A nanobody against TfoX

The target is competence protein TfoX from Burkholderiales, possibly a single domain of it: MPIRRPPKPSTTPRPAGEPALAVLPGLGPRSQAMLAAAGIPDLATLRRLGAVVAYARVKRNDPRASLNLLWGIEAALTGLPWQTVAREHRTSLLLALDALEDPKSPRQ

The starting nanobody, numbered sequentially along its chain: EVQLVESGGGLVQAGGSLGLSCSASGLTVSRNVMGWYRQAPGKQREFVARIYRKDITDYADTVKGRFTISRDNAKNTVYLQMNSLKPEDTAVYYCSSFSISGDEYWGQGTLVTVSS

Co-folded model of the target and the binder:
Amino acid sequence: MPIRRPPKPSTTPRPAGEPALAVLPGLGPRSQAMLAAAGIPDLATLRRLGAVVAYARVKRNDPRASLNLLWGIEAALTGLPWQTVAREHRTSLLLALDALEDPKSPRQ
Amino acid sequence: EVQLVESGGGLVQAGGSLGLSCSASGLTVSRNVMGWYRQAPGKQREFVARIYRKDITDYADTVKGRFTISRDNAKNTVYLQMNSLKPEDTAVYYCSSFSISGDEYWGQGTLVTVSS
């Protein structure tokens, strides 16, 4: 009888259901690595958090992260070109980023 | 301890309206990112709406113009007003809050059923 249960979960190269970030257009290998290092290894996690929270977690983990990553994540989630995001979504994204934490807990 | 408690779910006809509430304790809604998510049977949980400090908001494309997230800081409560409801809005709706340090808080959910 064939085994009906999926394989046990693994962090090795046998993913079992969550799409990798590589399926998102506009997120290069460096961006994917930074997201994974911040605990965001897949599309489901990225969609759940949204671009602002995801970027903030990466920036906390890696201070070298730039706003280009924020534009890239938002572009990947919306399907827009990153230049459109950086021009037309900039103010709303930066306001949300500034509104994420209590001002008395500066990280930037 | 953080607790998020949703209420207001029920059965409503397509085209109708329904308001959900999320009462928070252990967490101040005016100082945190608050959100609504939903999960239909057999589907992954999906983002619906989010409200940041300073009342900055964000919505899934599928609900823009029909749903409104808001909050009452004095009552420590977040709301989701849902108008022009469709059968595809049928789901369990969850209140949530995420932090930049990795904390993730969820309520137990409230069922919304939209009948045709």

Every structure and binding outcome here is a computed prediction, not a measurement.

Step 1. We mutate the nanobody's arginine 50 to isoleucine and serine 99 to tyrosine. By the model's reckoning, this binds far more weakly than the starting design. In CDR2, Arg50 hydrogen-bonds to the backbone of target Arg48 and Leu49, which isoleucine's side chain cannot do. In CDR3, Ser99 has a backbone hydrogen bond to target Arg57. The variant finds no reliable pose, and either mutation could be responsible.

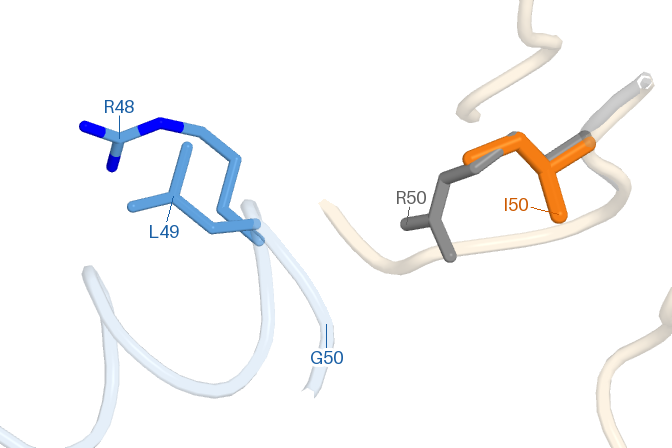
Arginine 50 to isoleucine, overlaid on the earlier pose near target Arg48 and Leu49, with the old side chain gray, the new orange and the target blue. These views use one predicted model apiece and draw its polar contacts as dashes; the description keeps to bonds found in a majority of the models.

Step 2. Next come arginine 53 to phenylalanine and serine 101 to threonine. The predicted interface is worse than the starting one. Phe53 keeps the backbone hydrogen bond with target Ala99 and spreads along the loop from Leu100 to Pro103. Thr101 presses against target Arg60, which serine only grazes. More contact need not help, perhaps because this acidic loop suits arginine better.

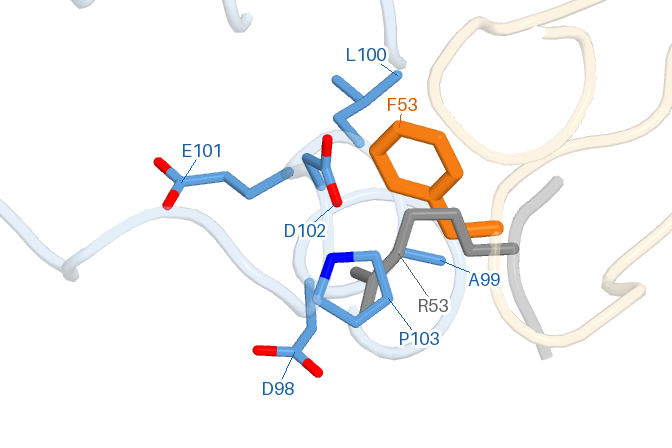
Arginine 53 to phenylalanine, beside target Asp98 through Pro103.

Step 3. With arginine 31 to tyrosine and aspartate 103 to asparagine, the nanobody ends up binding worse in the prediction. In CDR1, Arg31 forms a salt bridge with target Asp102, which neutral tyrosine merely brushes. Either residue at binder position 103 hardly reaches target Arg57. The lost bridge is the likelier cause, though untested alone.

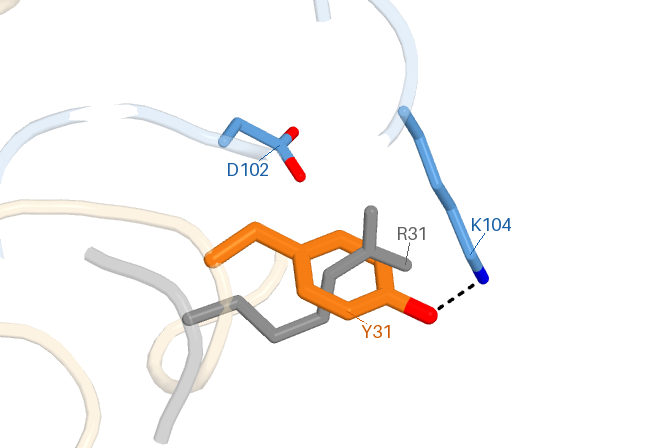
Arginine 31 to tyrosine, near target Asp102 and Lys104.

Step 4. When it comes to serine 99 to lysine and isoleucine 100 to valine, predicted binding gets better. Lys99 keeps the backbone bond to target Arg57 and adds a salt bridge with Glu101. Val100 still rests on target Ala56 and Glu101, trades Leu100 for Arg57 and Arg60, and gains a backbone hydrogen bond to Glu101. Binder Arg53 also reaches the backbone of target Asp98. We cannot divide the credit, and both mutations go forward.

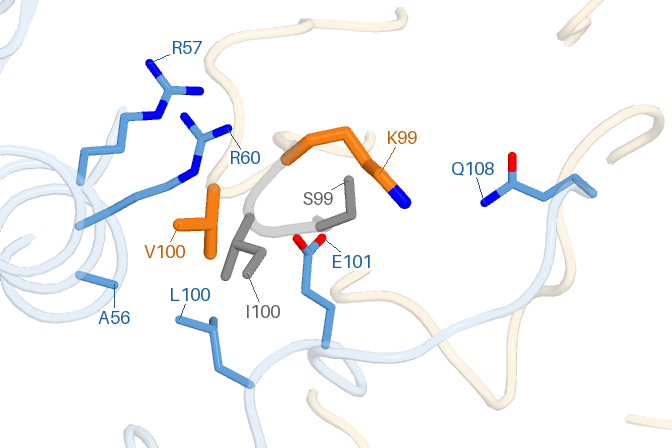
Serine 99 to lysine and isoleucine 100 to valine, with target Ala56, Arg57, Arg60, Leu100 and Glu101.

Step 5. We change tyrosine 52 to serine, and the model reckons this a far weaker binder than the best design so far. The CDR2 tyrosine lies across target Val52, Ala96, Ala99 and Leu100. Serine is presumably too small and polar to cover that hydrophobic patch, and no dependable pose emerges.

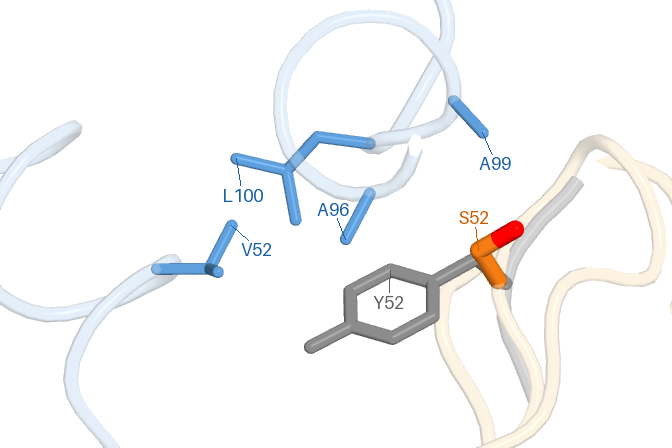
Tyrosine 52 to serine, overlaid on the earlier pose by target Val52, Ala96, Ala99 and Leu100.

Step 6. For serine 101 to lysine, the computed interface is worse. Serine lightly touches target Arg60 and Glu101. Lysine lies against Arg60, while binder Val100 loses its contact there. Crowding is a plausible cause, perhaps compounded by the two positive charges.

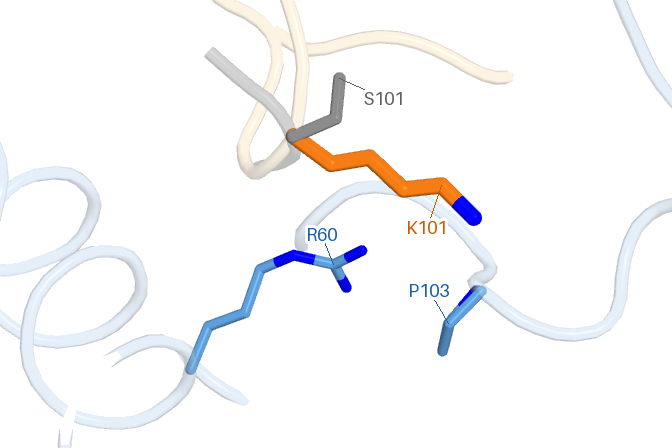
Serine 101 to lysine, near target Arg60 and Pro103.

Step 7. As for asparagine 32 to serine and lysine 99 back to serine, the nanobody is predicted to bind about as well as before. Position 32 gives up a faint contact with target Glu101, and position 99 loses its salt bridge there. Binder Arg53 lets go of target Asp98, but binder Asp103 gains a backbone bond to target Arg57 and binder Glu104 settles against target Arg48. The bridge seems replaceable. We keep Asn32 and Lys99.

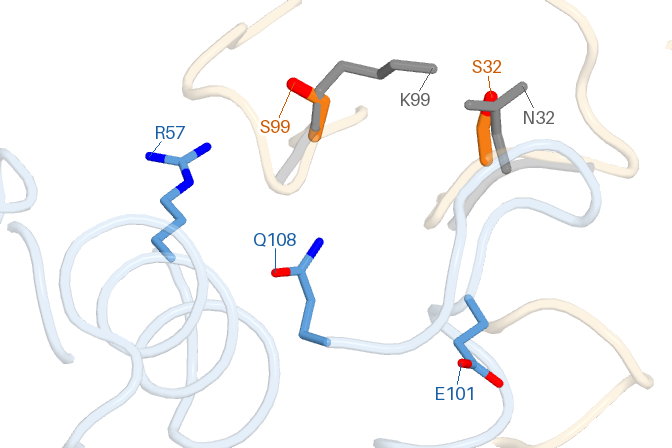
Asparagine 32 to serine and lysine 99 to serine, with target Arg57 and Glu101.

Step 8. With glycine 102 to histidine, modelled binding gets worse. Glycine just skims target Arg57, whereas histidine leans on Arg57 and Ala38, and binder Val100 gains a backbone bond to target Arg60. These contacts don't explain the loss; CDR3 may need glycine's flexibility.

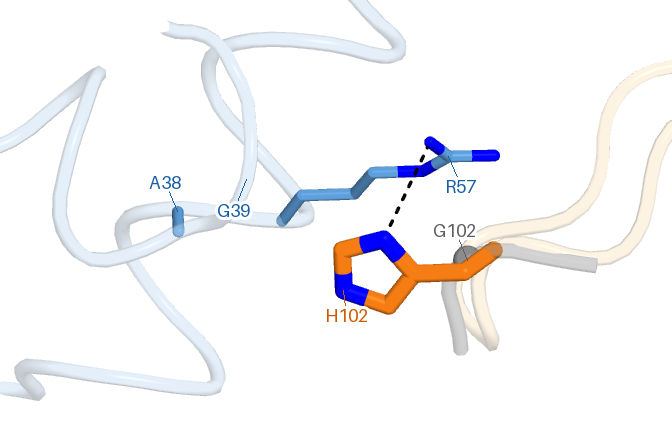
Glycine 102 to histidine, near target Ala38 and Arg57.

Step 9. Now we try arginine 31 to tryptophan and arginine 53 to asparagine. By the model's reckoning, binding is far weaker. Trp31 contacts target Pro106 in place of the Asp102 salt bridge. Arg53 engages the target from Asp98 to Glu101, but the shorter asparagine holds only Ala99. The pose shifts, and binder Val100 loses target Glu101. Removing both positive charges beside this acidic stretch probably matters, though their shares are unknown.

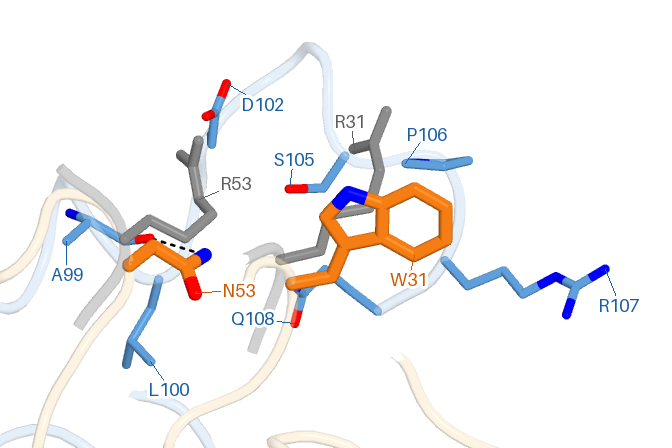
Arginine 31 to tryptophan and arginine 53 to asparagine, with target Ala99, Asp102 and Pro106.

Step 10. For glutamate 104 to serine and tyrosine 105 to arginine, the predicted interface is far worse. Glu104 forms a salt bridge with target Arg48, while Tyr105 has no lasting target contact. The variant has no convincing pose. Removing a negative charge and adding a positive one could both hurt near target arginines.

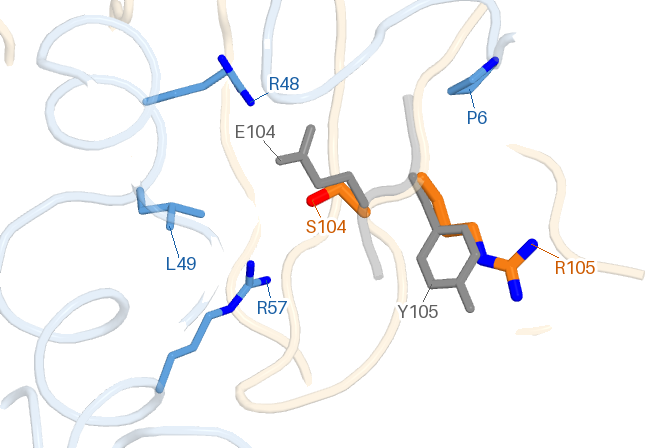
Glutamate 104 to serine and tyrosine 105 to arginine, with target Arg48, Leu49 and Arg57.

Step 11. With tyrosine 52 to lysine, the nanobody ends up binding far worse in the model, again without a reliable pose. Lysine is long, but brings a charge and no flat face to the patch around target Val52 and Leu100. Together with serine, it suggests this site wants a broad, largely nonpolar side chain.

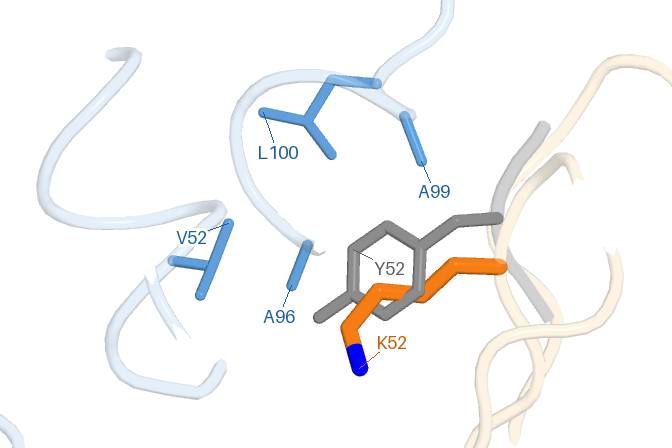
Tyrosine 52 to lysine, by target Val52, Ala96, Ala99 and Leu100.

Step 12. When we take lysine 99 to tryptophan, predicted binding gets worse. The backbone bond to target Arg57 survives, but the ring contacts Arg107 and the Glu101 salt bridge goes. Since the serine variant manages without that bridge, bulk may be the problem.

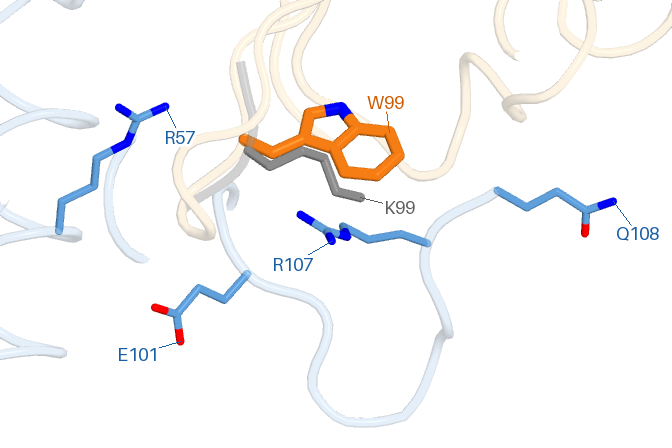
Lysine 99 to tryptophan, with target Arg57, Glu101 and Arg107.

Step 13. We change valine 33 to leucine, which the model reckons a stronger binder than the best design so far. Both CDR1 side chains rest on target Leu100, and the pose shifts. No new partner explains the gain, but the longer leucine may fit that hydrophobic surface more snugly. Leu33 goes forward.

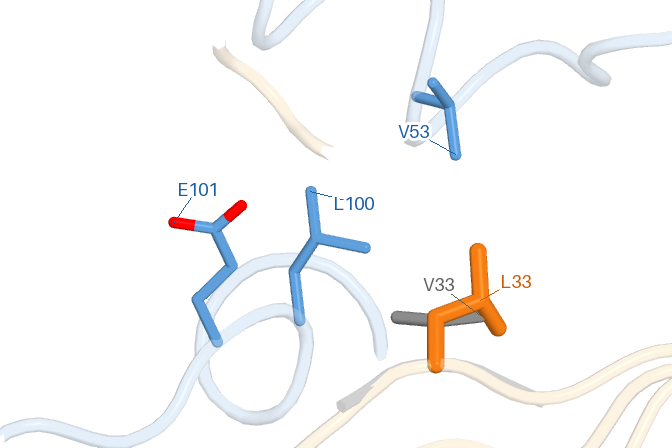
Valine 33 to leucine, near target Val53, Leu100 and Glu101.

Step 14. For lysine 99 to aspartate, the computed interface is worse. In this pose lysine shows only the backbone bond to target Arg57, and aspartate keeps it. The contacts give no explanation, though a negative charge near target Glu101 may be unwelcome.

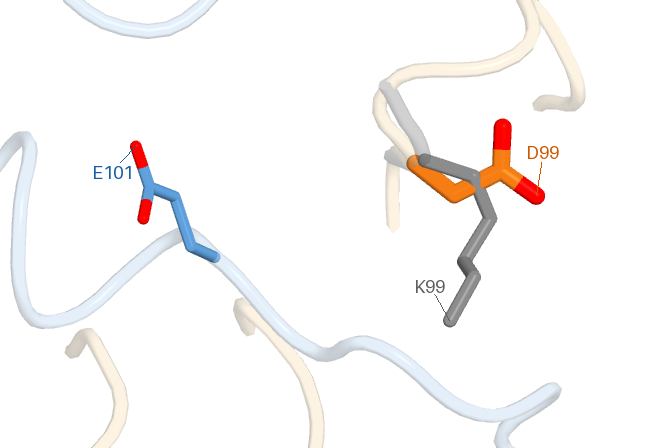
Lysine 99 to aspartate, near target Glu101.

Step 15. As for valine 100 back to isoleucine, the nanobody is expected to bind about as well as before. Both sit against target Ala56, Arg60, Leu100 and Glu101, with the same backbone bond to Glu101. The extra carbon apparently matters little, and we keep valine.

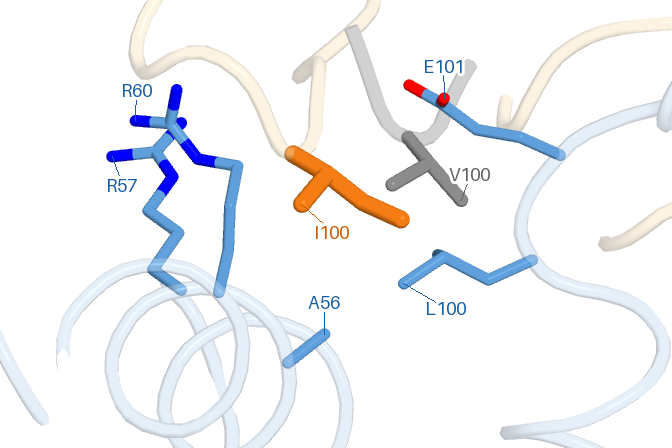
Valine 100 to isoleucine, with target Ala56, Arg60, Leu100 and Glu101.

Step 16. With serine 101 to glutamine, predicted binding gets worse. Glutamine presses on target Arg60, which serine scarcely meets. Because glutamine is neutral, size looks like the drawback it shares with lysine.

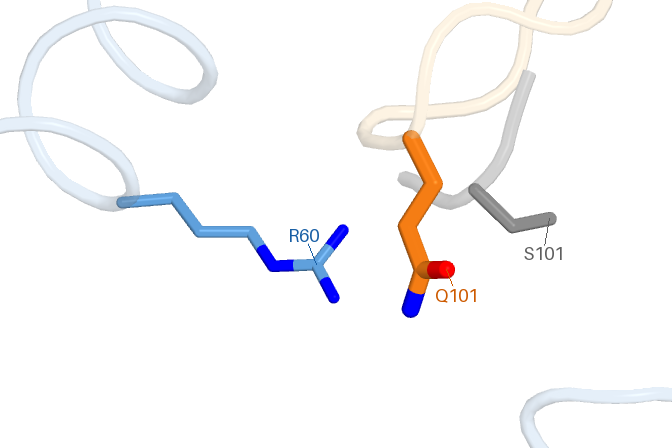
Serine 101 to glutamine, beside target Arg60.

Step 17. We mutate arginine 50 to serine and lysine 54 to isoleucine. By the model's reckoning, binding is far weaker, and no pose can be trusted. Arg50 hydrogen-bonds to the backbone of target Leu49, probably beyond serine's reach. Lys54 forms a salt bridge with target Asp98, which isoleucine cannot. Either loss could matter.

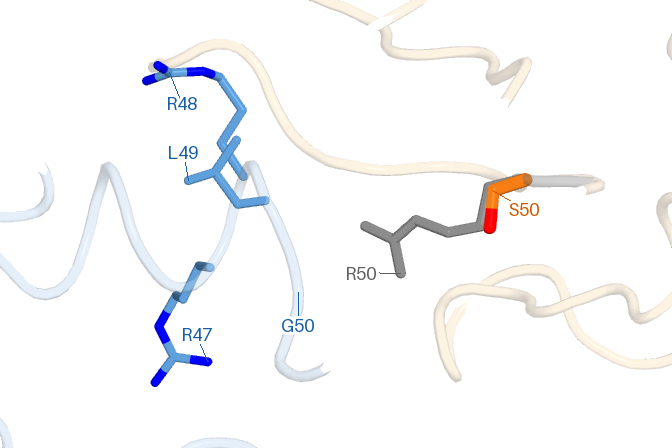
Arginine 50 to serine, overlaid on the earlier pose near target Arg48 and Leu49.

The best design overall comes from step 13 and carries Leu33, Lys99 and Val100. It has a confidently modelled interface and is predicted to bind far better than the start: EVQLVESGGGLVQAGGSLGLSCSASGLTVSRNLMGWYRQAPGKQREFVARIYRKDITDYADTVKGRFTISRDNAKNTVYLQMNSLKPEDTAVYYCSSFKVSGDEYWGQGTLVTVSS

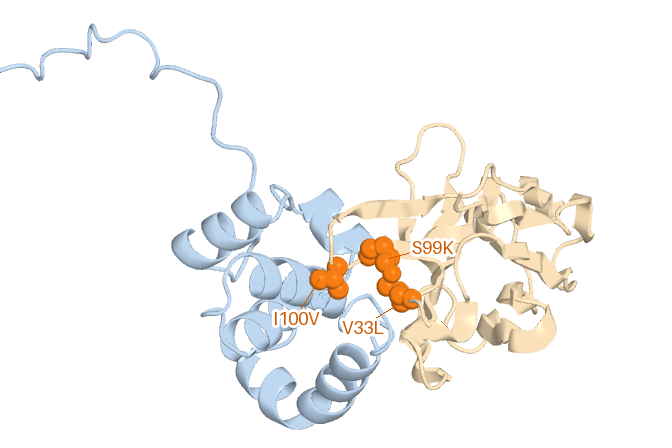
The final complex, target pale blue and nanobody pale orange, with side chains changed from the start as orange spheres.

So what does this target want? The predictions favor hydrophobic cover around its Val52, Ala96 and Leu100, supplied by binder Tyr52, Leu33 and Ile56, with valine or isoleucine at binder position 100. Binder Tyr37, Phe98 and Trp106 rest on target Arg48, though none is mutated here.

Around that core, the predictions favor matched polar partners: binder Arg31 for target Asp102, Lys54 for Asp98 and Glu104 for Arg48. Binder Arg50 and Arg53 reach the target's backbone at Leu49 and around Ala99. All five are changed only in pairs, so their individual importance is inferred.

In CDR3, the predictions favor lysine at 99, with serine apparently tolerated, and the small Ser101 and Gly102. They argue against tryptophan or aspartate at 99, larger side chains at 101 or 102, and serine or lysine in place of Tyr52.